Side-chain recognition between a minibinder and a ribosomal protein acetyltransferase

The surface covered by this binder lay mainly near the N terminus of the ribosomal protein S18-alanine N-acetyltransferase from Gemmatimonadota. It ran from a largely nonpolar loop, through a short helix, into a β-strand, and was bordered by an acidic loop and by arginines on neighbouring helices.

Target sequence: MGSVARGDIALPRRFMTAPLFAIRPTTADDVPAMASIEALAFSDPWPATSFHELLAHPFSRMATAVDDSGGIIGYCIMLQAADEAEIANIATAPGIRRRGVGARLLDDAIAAGTEAGVASMFLEVRESNAAARALYSSRGFVAVGRRRGYYRRPLEDALVLRRDVTAFE

Starting binder, 82 residues: SLTPRELFERFLREMFEEFKEVYREKGEEAAKEILYKWMPYDPEDGMFSMKVSPDITVYIAAGDMMEVVEEMLEEIKEEEKQ

In silico complex, binder last:
């Protein structure tokens, strides 16, 4: 039997190079990259000053997805008012090859809302965005309304989706 | 403060220690179950995750994590031959 220290285990070499990402709270240093992602993701993007204002806002929660190099690859902004919350923005950087960053950001927001006592969560989505609608449906969001002509470039209706927090969450 | 990768490495060492102990006591199939105990898996996205602090969660693709696990198994098997 060889002598091996129990708490001194060498990690496999594949882990040392395997790509990973993390979701963490947003910091002010993230804002320039968030604004760049916002500008590519939305036809009417928020300016950088809006992100700074939200970061300081007591009822906002902002999370950032980061890769191993410290690169910002996505973010989510949730706004809480009383026992309701709105997911205002979820975006991922263009060229992200790993699926699931958006889904992980959504799940992070849902967990945070549940911990904060949120009873219901809302968001808007382009009617034509089948992939996003499928993701939201898989997480318990259901259509509860419509805002005609809500989106521009192109003009499109928004579906209003709602998710209720249950006792089992 | 530690980076998310450094935090993940620390938890992974703890998981691998338990993995090796379970392998020795109950075999390979039982050891593989330790992975799921430590790291929730989402089949829709093919991602394993680990909460490495109250505020930080790390994500790794299933294929990449399974290659790490395969290497762990190879190392255990080589140790048993000695």
């Amino acid at each position: 039997m060889g002598s091996v220290a129990r708490g001194d285990i060498a990690l496999p070499r594949r882990f040392m190079t395997a790509p990973l990402f993390a979701i963490r709270p947003t910091t002010a240093d993230d804002v320039p990259a968030m604004a760049s992602i916002e500008a590519l993701a939305f036809s009417d993007p928020w300016p950088a000053t809006s992100f700074h204002e939200l970061l300081a806002h007591p009822f906002s929660r902002m999370a950032t997805a980061v890769d191993d190099s410290g690169g910002i690859i996505g973010y989510c902004i949730m706004l809480q008012a009383a026992d309701e919350a709105e997911i205002a923005n979820i975006a991922t950087a263009p060229g992200i090859r790993r699926r699931g960053v958006g889904a992980r950001l959504l799940d992070d927001a849902i967990a945070a809302g549940t911990e904060a006592g949120v009873a219901s969560m809302f968001l808007e989505v382009r009617e034509s965005n089948a992939a996003a609608r499928a993701l939201y449906s898989s997480r318990g969001f259901v259509a509860v309304g419509r805002r005609r002509g809500y989106y521009r470039r192109p003009l499109e209706d928004a579906l209003v989706l709602r998710r209720d927090v249950t006792a089992f969450e | 403060s530690l980076t998310p990768r450094e935090l993940f490495e620390r938890f992974l060492r703890e998981m691998f220690e338990e993995f090796k102990e379970v392998y020795r006591e109950k075999g390979e199939e039982a050891a593989k179950e330790i992975l799921y105990k430590w790291m929730p898996y989402d089949p829709e996205d093919g991602m394993f995750s680990m909460k490495v602090s109250p505020d930080i969660t790390v994500y790794i693709a299933a294929g990449d994590m399974m290659e790490v696990v395969e290497e762990m198994l190879e190392e255990i098997k080589e140790e048993e031959k000695q």

The binder's first and third helices met the target between Ile9 and Phe15, while its second strand paired with target Phe21 and Ile23. Acidic residues in a binder loop faced target Arg104 and Arg139. All structures and effects described here were obtained by computation, and none by experiment. Each mutant was made from, and compared with, the current lead, initially the starting binder.

1. Scoring of V68W placed it level with the current lead in predicted binding. Val68, in the binder's third helix, had rested against target Pro12, Arg14 and Phe15. Tryptophan exchanged Arg14 for Leu11, and other binder residues gained contact with target Phe15 and Met16, but binder Glu71 lost its hydrogen bonds to the target backbone. Gains and losses may have cancelled, and valine was retained.

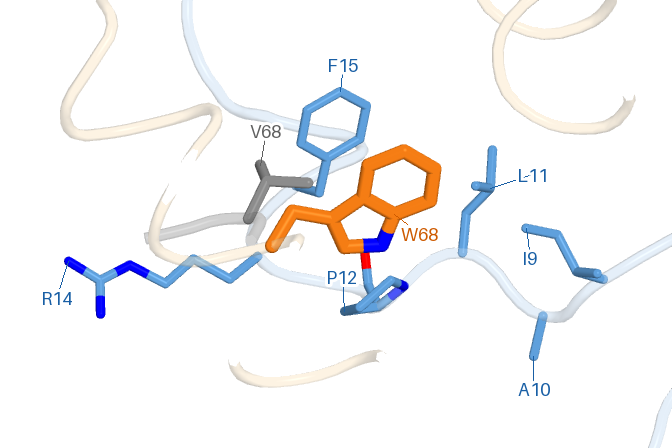
The V68W site, with the old side chain in gray, the new one in orange and target residues, including Leu11, Pro12 and Phe15, in blue. Throughout, dashed lines are the polar contacts of just the one model drawn; the text follows the consensus of the predictions, so the two can differ.

2. The computed effect of I56V on binding was neutral. In the binder's second strand, isoleucine and valine both lay against target Arg24. Both are β-branched and suit a strand, and the extra methyl group of isoleucine apparently added little. The mutation was not carried forward.

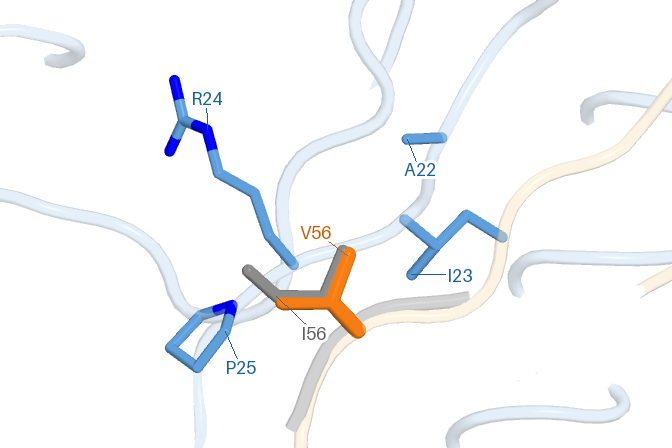
I56V beside target Ala22, Ile23, Arg24 and Pro25.

3. The T57G mutant showed unchanged binding in the prediction. This binder strand position was hydrogen-bonded to target Ile23 through the main chain, which glycine could do equally well, so the side chain seemed dispensable. A salt bridge between binder Asp45 and target Arg139 disappeared at no evident cost. Threonine stayed.

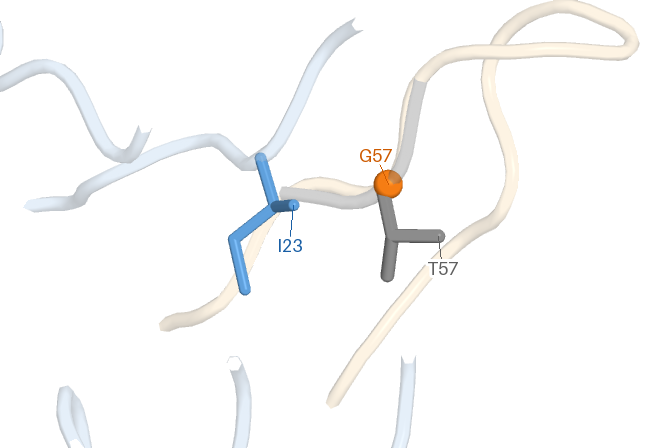
T57G opposite target Ile23.

4. Under R13H, interaction with the target was expected to be unaffected. Arg13 of the binder's first helix had touched target Leu11 and donated a hydrogen bond to the backbone of target Ile9. The shorter histidine kept only the Leu11 contact, suggesting that the hydrogen bond was worth little, as is common where water competes for the same groups. The lead was unchanged.

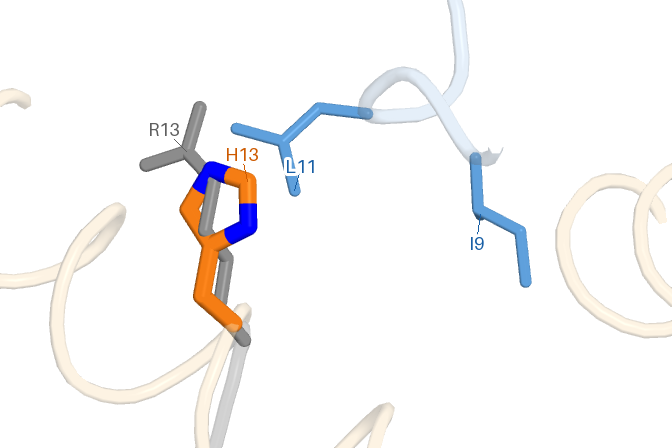
R13H with target Ile9 and Leu11.

5. E9Q ranked alongside the current lead in modelled binding. Glu9, in the binder's first helix, had leaned on target Leu11, whereas glutamine lay against target Phe15 and Met16. The glutamate had formed no salt bridge with the target, so removing its charge probably just traded one modest contact for another. The mutation was set aside.

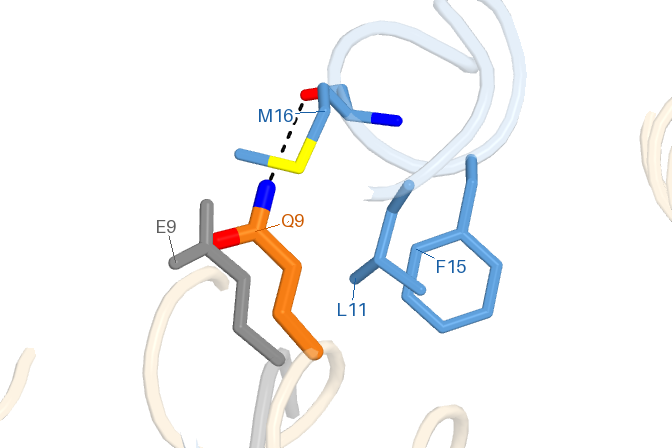
E9Q among target Leu11, Phe15 and Met16.

6. The joint effect of V58A and Y59F on predicted binding was neutral. In the binder's second strand, alanine gave up the contact of Val58 with target Leu20 and only grazed Phe21 and Ala22. Phenylalanine, like tyrosine, paired with the backbone of target Phe21 and packed against Phe21, Ile23 and Arg104. The tyrosine hydroxyl thus appeared unnecessary, although the two mutations were not assessed separately. Neither was kept.

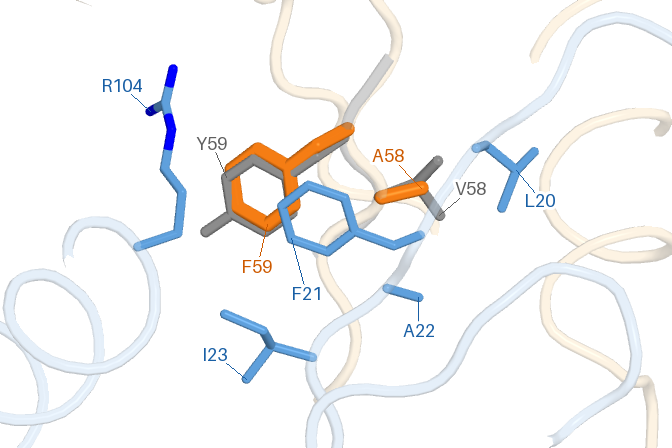
V58A and Y59F with target Leu20 to Ile23 and Arg104.

7. The V68E mutant showed essentially the same computed binding as the current lead. Glutamate in the binder's third helix formed a salt bridge with target Arg14 but lost valine's contact with Pro12, and binder Arg13 and Glu17 lost interactions with target Ile9. The ion pair may only have repaid these losses and the cost of desolvating a charge. Valine again remained.

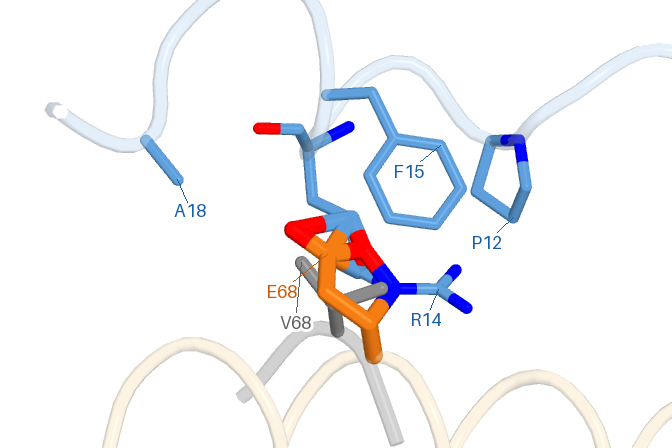
V68E near target Pro12, Arg14, Phe15 and Ala18.

8. With E75M, interaction with the target was predicted to be favoured. Glu75, in the binder's third helix, had scarcely reached target Ala10 and Pro12, whereas methionine settled against Ala10, Leu11 and Pro12. These side chains offer a carboxylate no partner, and a flexible hydrophobic residue probably gained by shielding them from water. This mutant became the current lead.

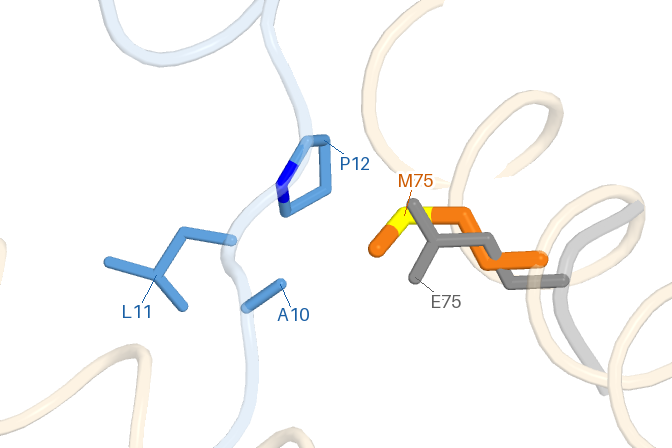
E75M at target Ala10, Leu11 and Pro12.

9. Scoring of R5T put its predicted binding on a par with the new lead. Arg5, in the binder's first helix, had hydrogen-bonded to the backbone of target Phe15, Met16 and Ala18 and formed a salt bridge with target Asp68. Threonine lost these bonds, but made hydrogen bonds to Asp68 and lay against Phe15 and Met16. The new arrangement apparently compensated for the old, and arginine was retained.

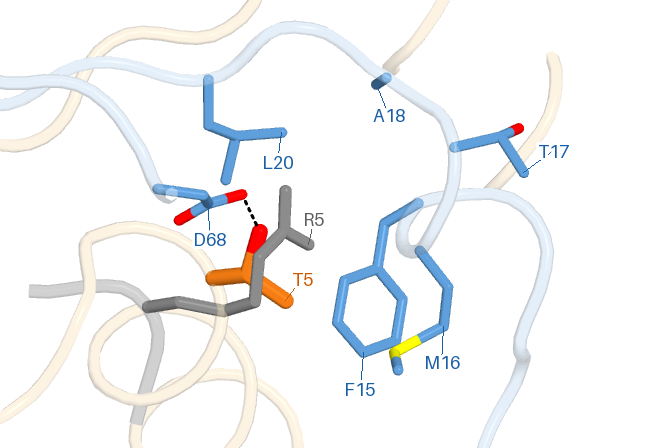
R5T with target Phe15, Met16, Ala18, Leu20 and Asp68.

10. The modelled effect of M72F on binding was an improvement. Met72, in the binder's third helix, had contacted target Pro12, and phenylalanine reached both Pro12 and Ile9. Binder Arg13, Phe16 and Glu71 also gained packing on target Ile9, Leu11 and Arg14, respectively. Aromatic rings sit well against proline, and the broader, more rigid side chain plausibly tightened the fit around this loop. M72F joined E75M in the current lead.

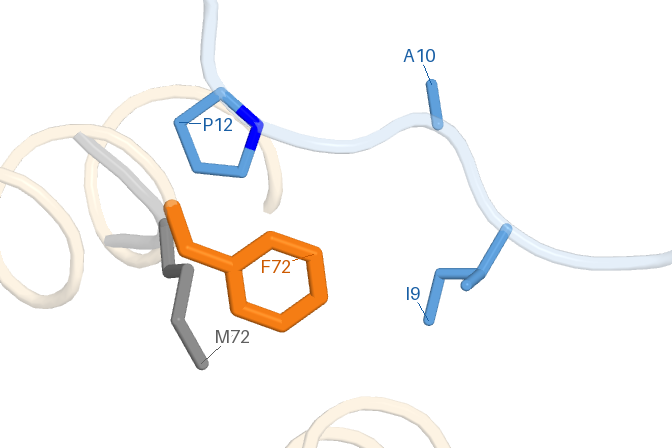
M72F beside target Ile9, Ala10 and Pro12.

11. The V58W mutant showed greatly reduced binding in the prediction. Valine in the binder's second strand had touched target Leu20 alone, while tryptophan spread to Phe21, Ala22 and Asp68. At the same time, binder Pro4 lost contact with target Ala22, and binder Arg5 lost its hydrogen bond to Phe15 and its packing on Met16. The indole probably crowded the start of the first helix, which would fit the earlier tolerance of alanine here. The mutation was rejected.

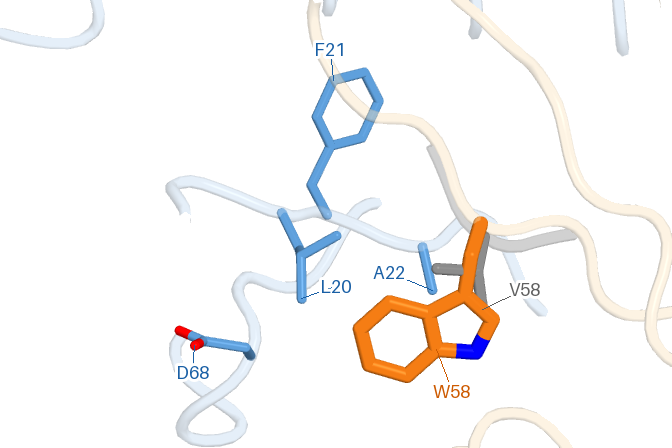
V58W with target Leu20, Phe21, Ala22 and Asp68.

12. Under E44S, the computed interaction with the target was unaffected. In the current lead, Glu44 of the binder's acidic loop only brushed target Arg139, and serine did the same. Binder Asp45 lost its salt bridge to Arg139, but also its closeness to the like charge of target Asp107. The charge at position 44 seemed to matter little, and the lead stood.

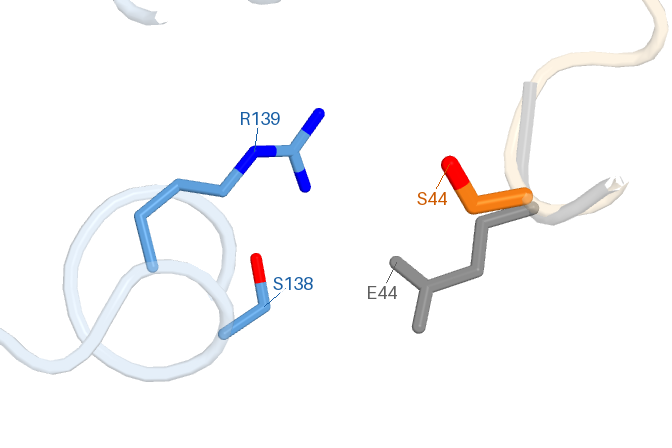
E44S near target Ser138 and Arg139.

13. Scoring of R5Q placed it below the current lead in predicted binding. Binder Arg5 had linked the backbone of target Phe15 and Ala18 to target Asp68, while also lying along Met16 and Leu20. Glutamine made only glancing contact there. Since threonine had been tolerated, lost charge alone was an unlikely cause. More probably, glutamine supplied neither a bond to Asp68 nor close packing in return. Arginine was kept.

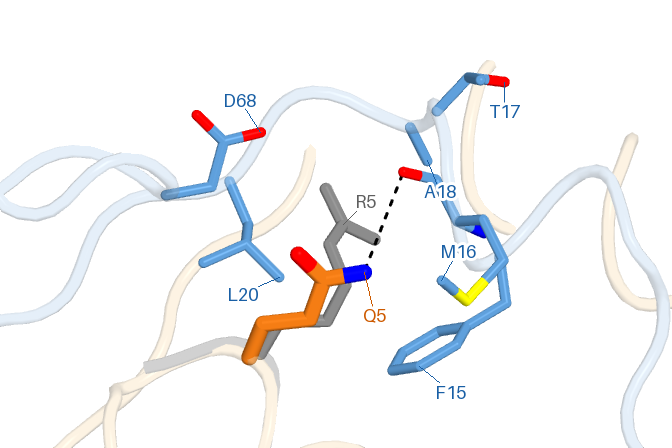
R5Q among target Phe15, Met16, Ala18, Leu20 and Asp68.

14. The effect of Y59L on modelled binding was a reduction. Leucine preserved the binder strand's pairing with target Phe21 and still touched Phe21, Ile23 and Arg104, although binder Asp42 and Asp45 lost salt bridges to target Arg104 and Arg139, respectively. Given the earlier tolerance of phenylalanine, a flat ring may have fitted this patch more closely than a branched aliphatic group. The mutation was dropped.

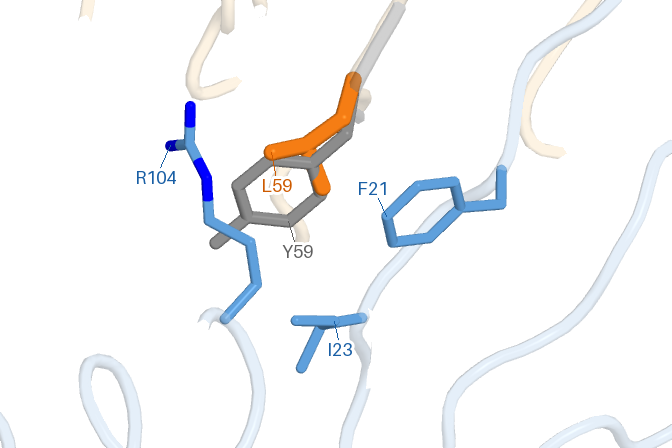
Y59L against target Phe21, Ile23 and Arg104.

15. The Y59Q mutant showed weaker predicted binding than the current lead. Glutamine maintained the main-chain pairing and added a hydrogen bond to target Arg104, but lost tyrosine's packing on target Ile23. A polar bond apparently could not replace the ring, which again pointed to an aromatic preference at this binder position. Tyrosine remained.

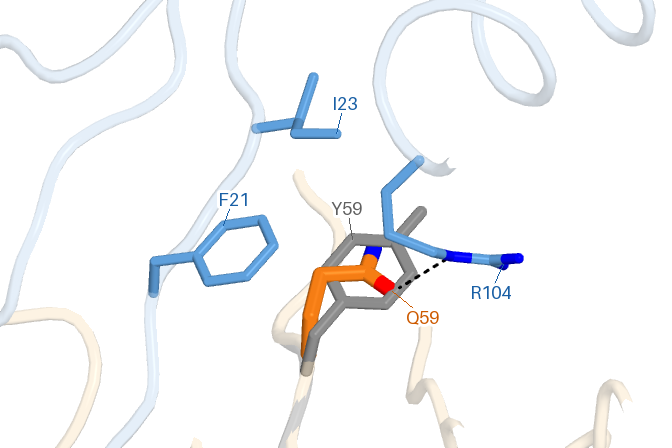
Y59Q with target Phe21, Ile23 and Arg104.

16. With F16V and D45E together, interaction with the target was expected to be favoured. In the binder's first helix, Phe16 had lain on target Leu11 and Pro12, whereas valine met Ile9. In the binder's acidic loop, Asp45 had formed salt bridges with target Arg104 and Arg139 while sitting near Asp107; glutamate made little contact with either arginine and escaped the like charge. Binder Thr3, Pro4 and Arg5 also gained contacts with the target loop from Asp68 to Gly70. Reseating of the helix or relief of repulsion could have contributed, but neither mutation could be credited alone. Both were carried forward.

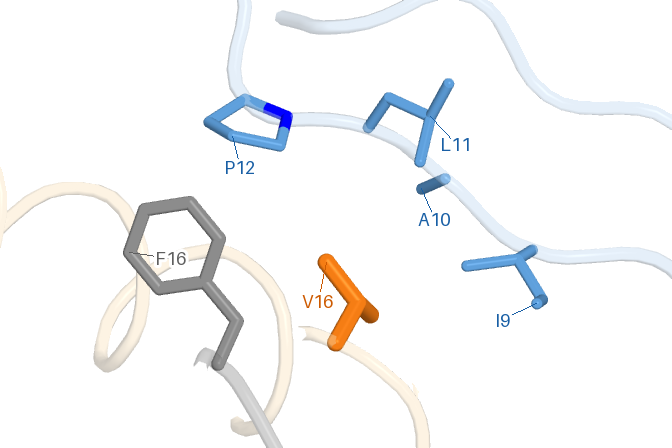
F16V beside target Ile9, Ala10, Leu11 and Pro12.

The best design overall combined F16V, D45E, M72F and E75M. Its predicted binding was far better than that of the starting binder, and its interface was modelled with confidence.

Final binder: SLTPRELFERFLREMVEEFKEVYREKGEEAAKEILYKWMPYDPEEGMFSMKVSPDITVYIAAGDMMEVVEEFLEMIKEEEKQ

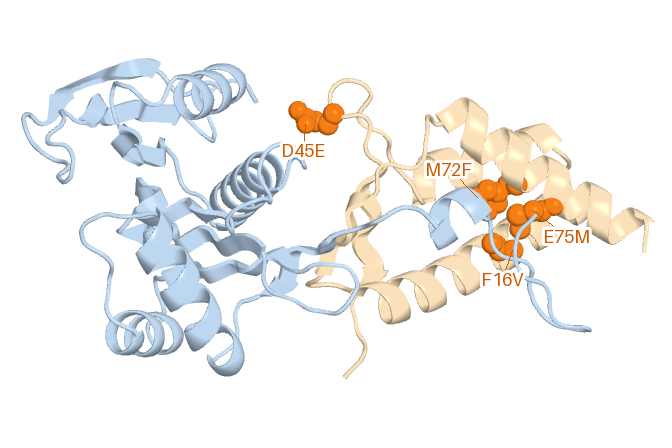
The whole final complex, with the target in pale blue, the binder in pale orange and the side chains of F16V, D45E, M72F and E75M as orange spheres.

For this target, the predictions favoured hydrophobic cover of the segment from Ile9 to Phe15. The clearest gains came from phenylalanine at binder position 72 and methionine at 75, both against target Pro12, while nonpolar binder residues including Phe8, Leu12, Phe48 and Ile60 surrounded target Phe15. Valine at binder position 16 and glutamate at 45 were favoured as a pair. Along the target strand, the preferred binder paired its main chain with Phe21 and Ile23, with an aromatic ring at position 59 and a small residue at 58. Binder position 5 was best served by a side chain that bonded to target Asp68 and packed nearby, as arginine and threonine did. The substitutions tried at binder positions 9, 13, 44, 56, 57 and 68 made little difference. The predictions argued against a residue as bulky as tryptophan at 58, leucine or glutamine in place of the ring at 59, glutamine at 5, and a carboxylate at 75 facing the nonpolar loop.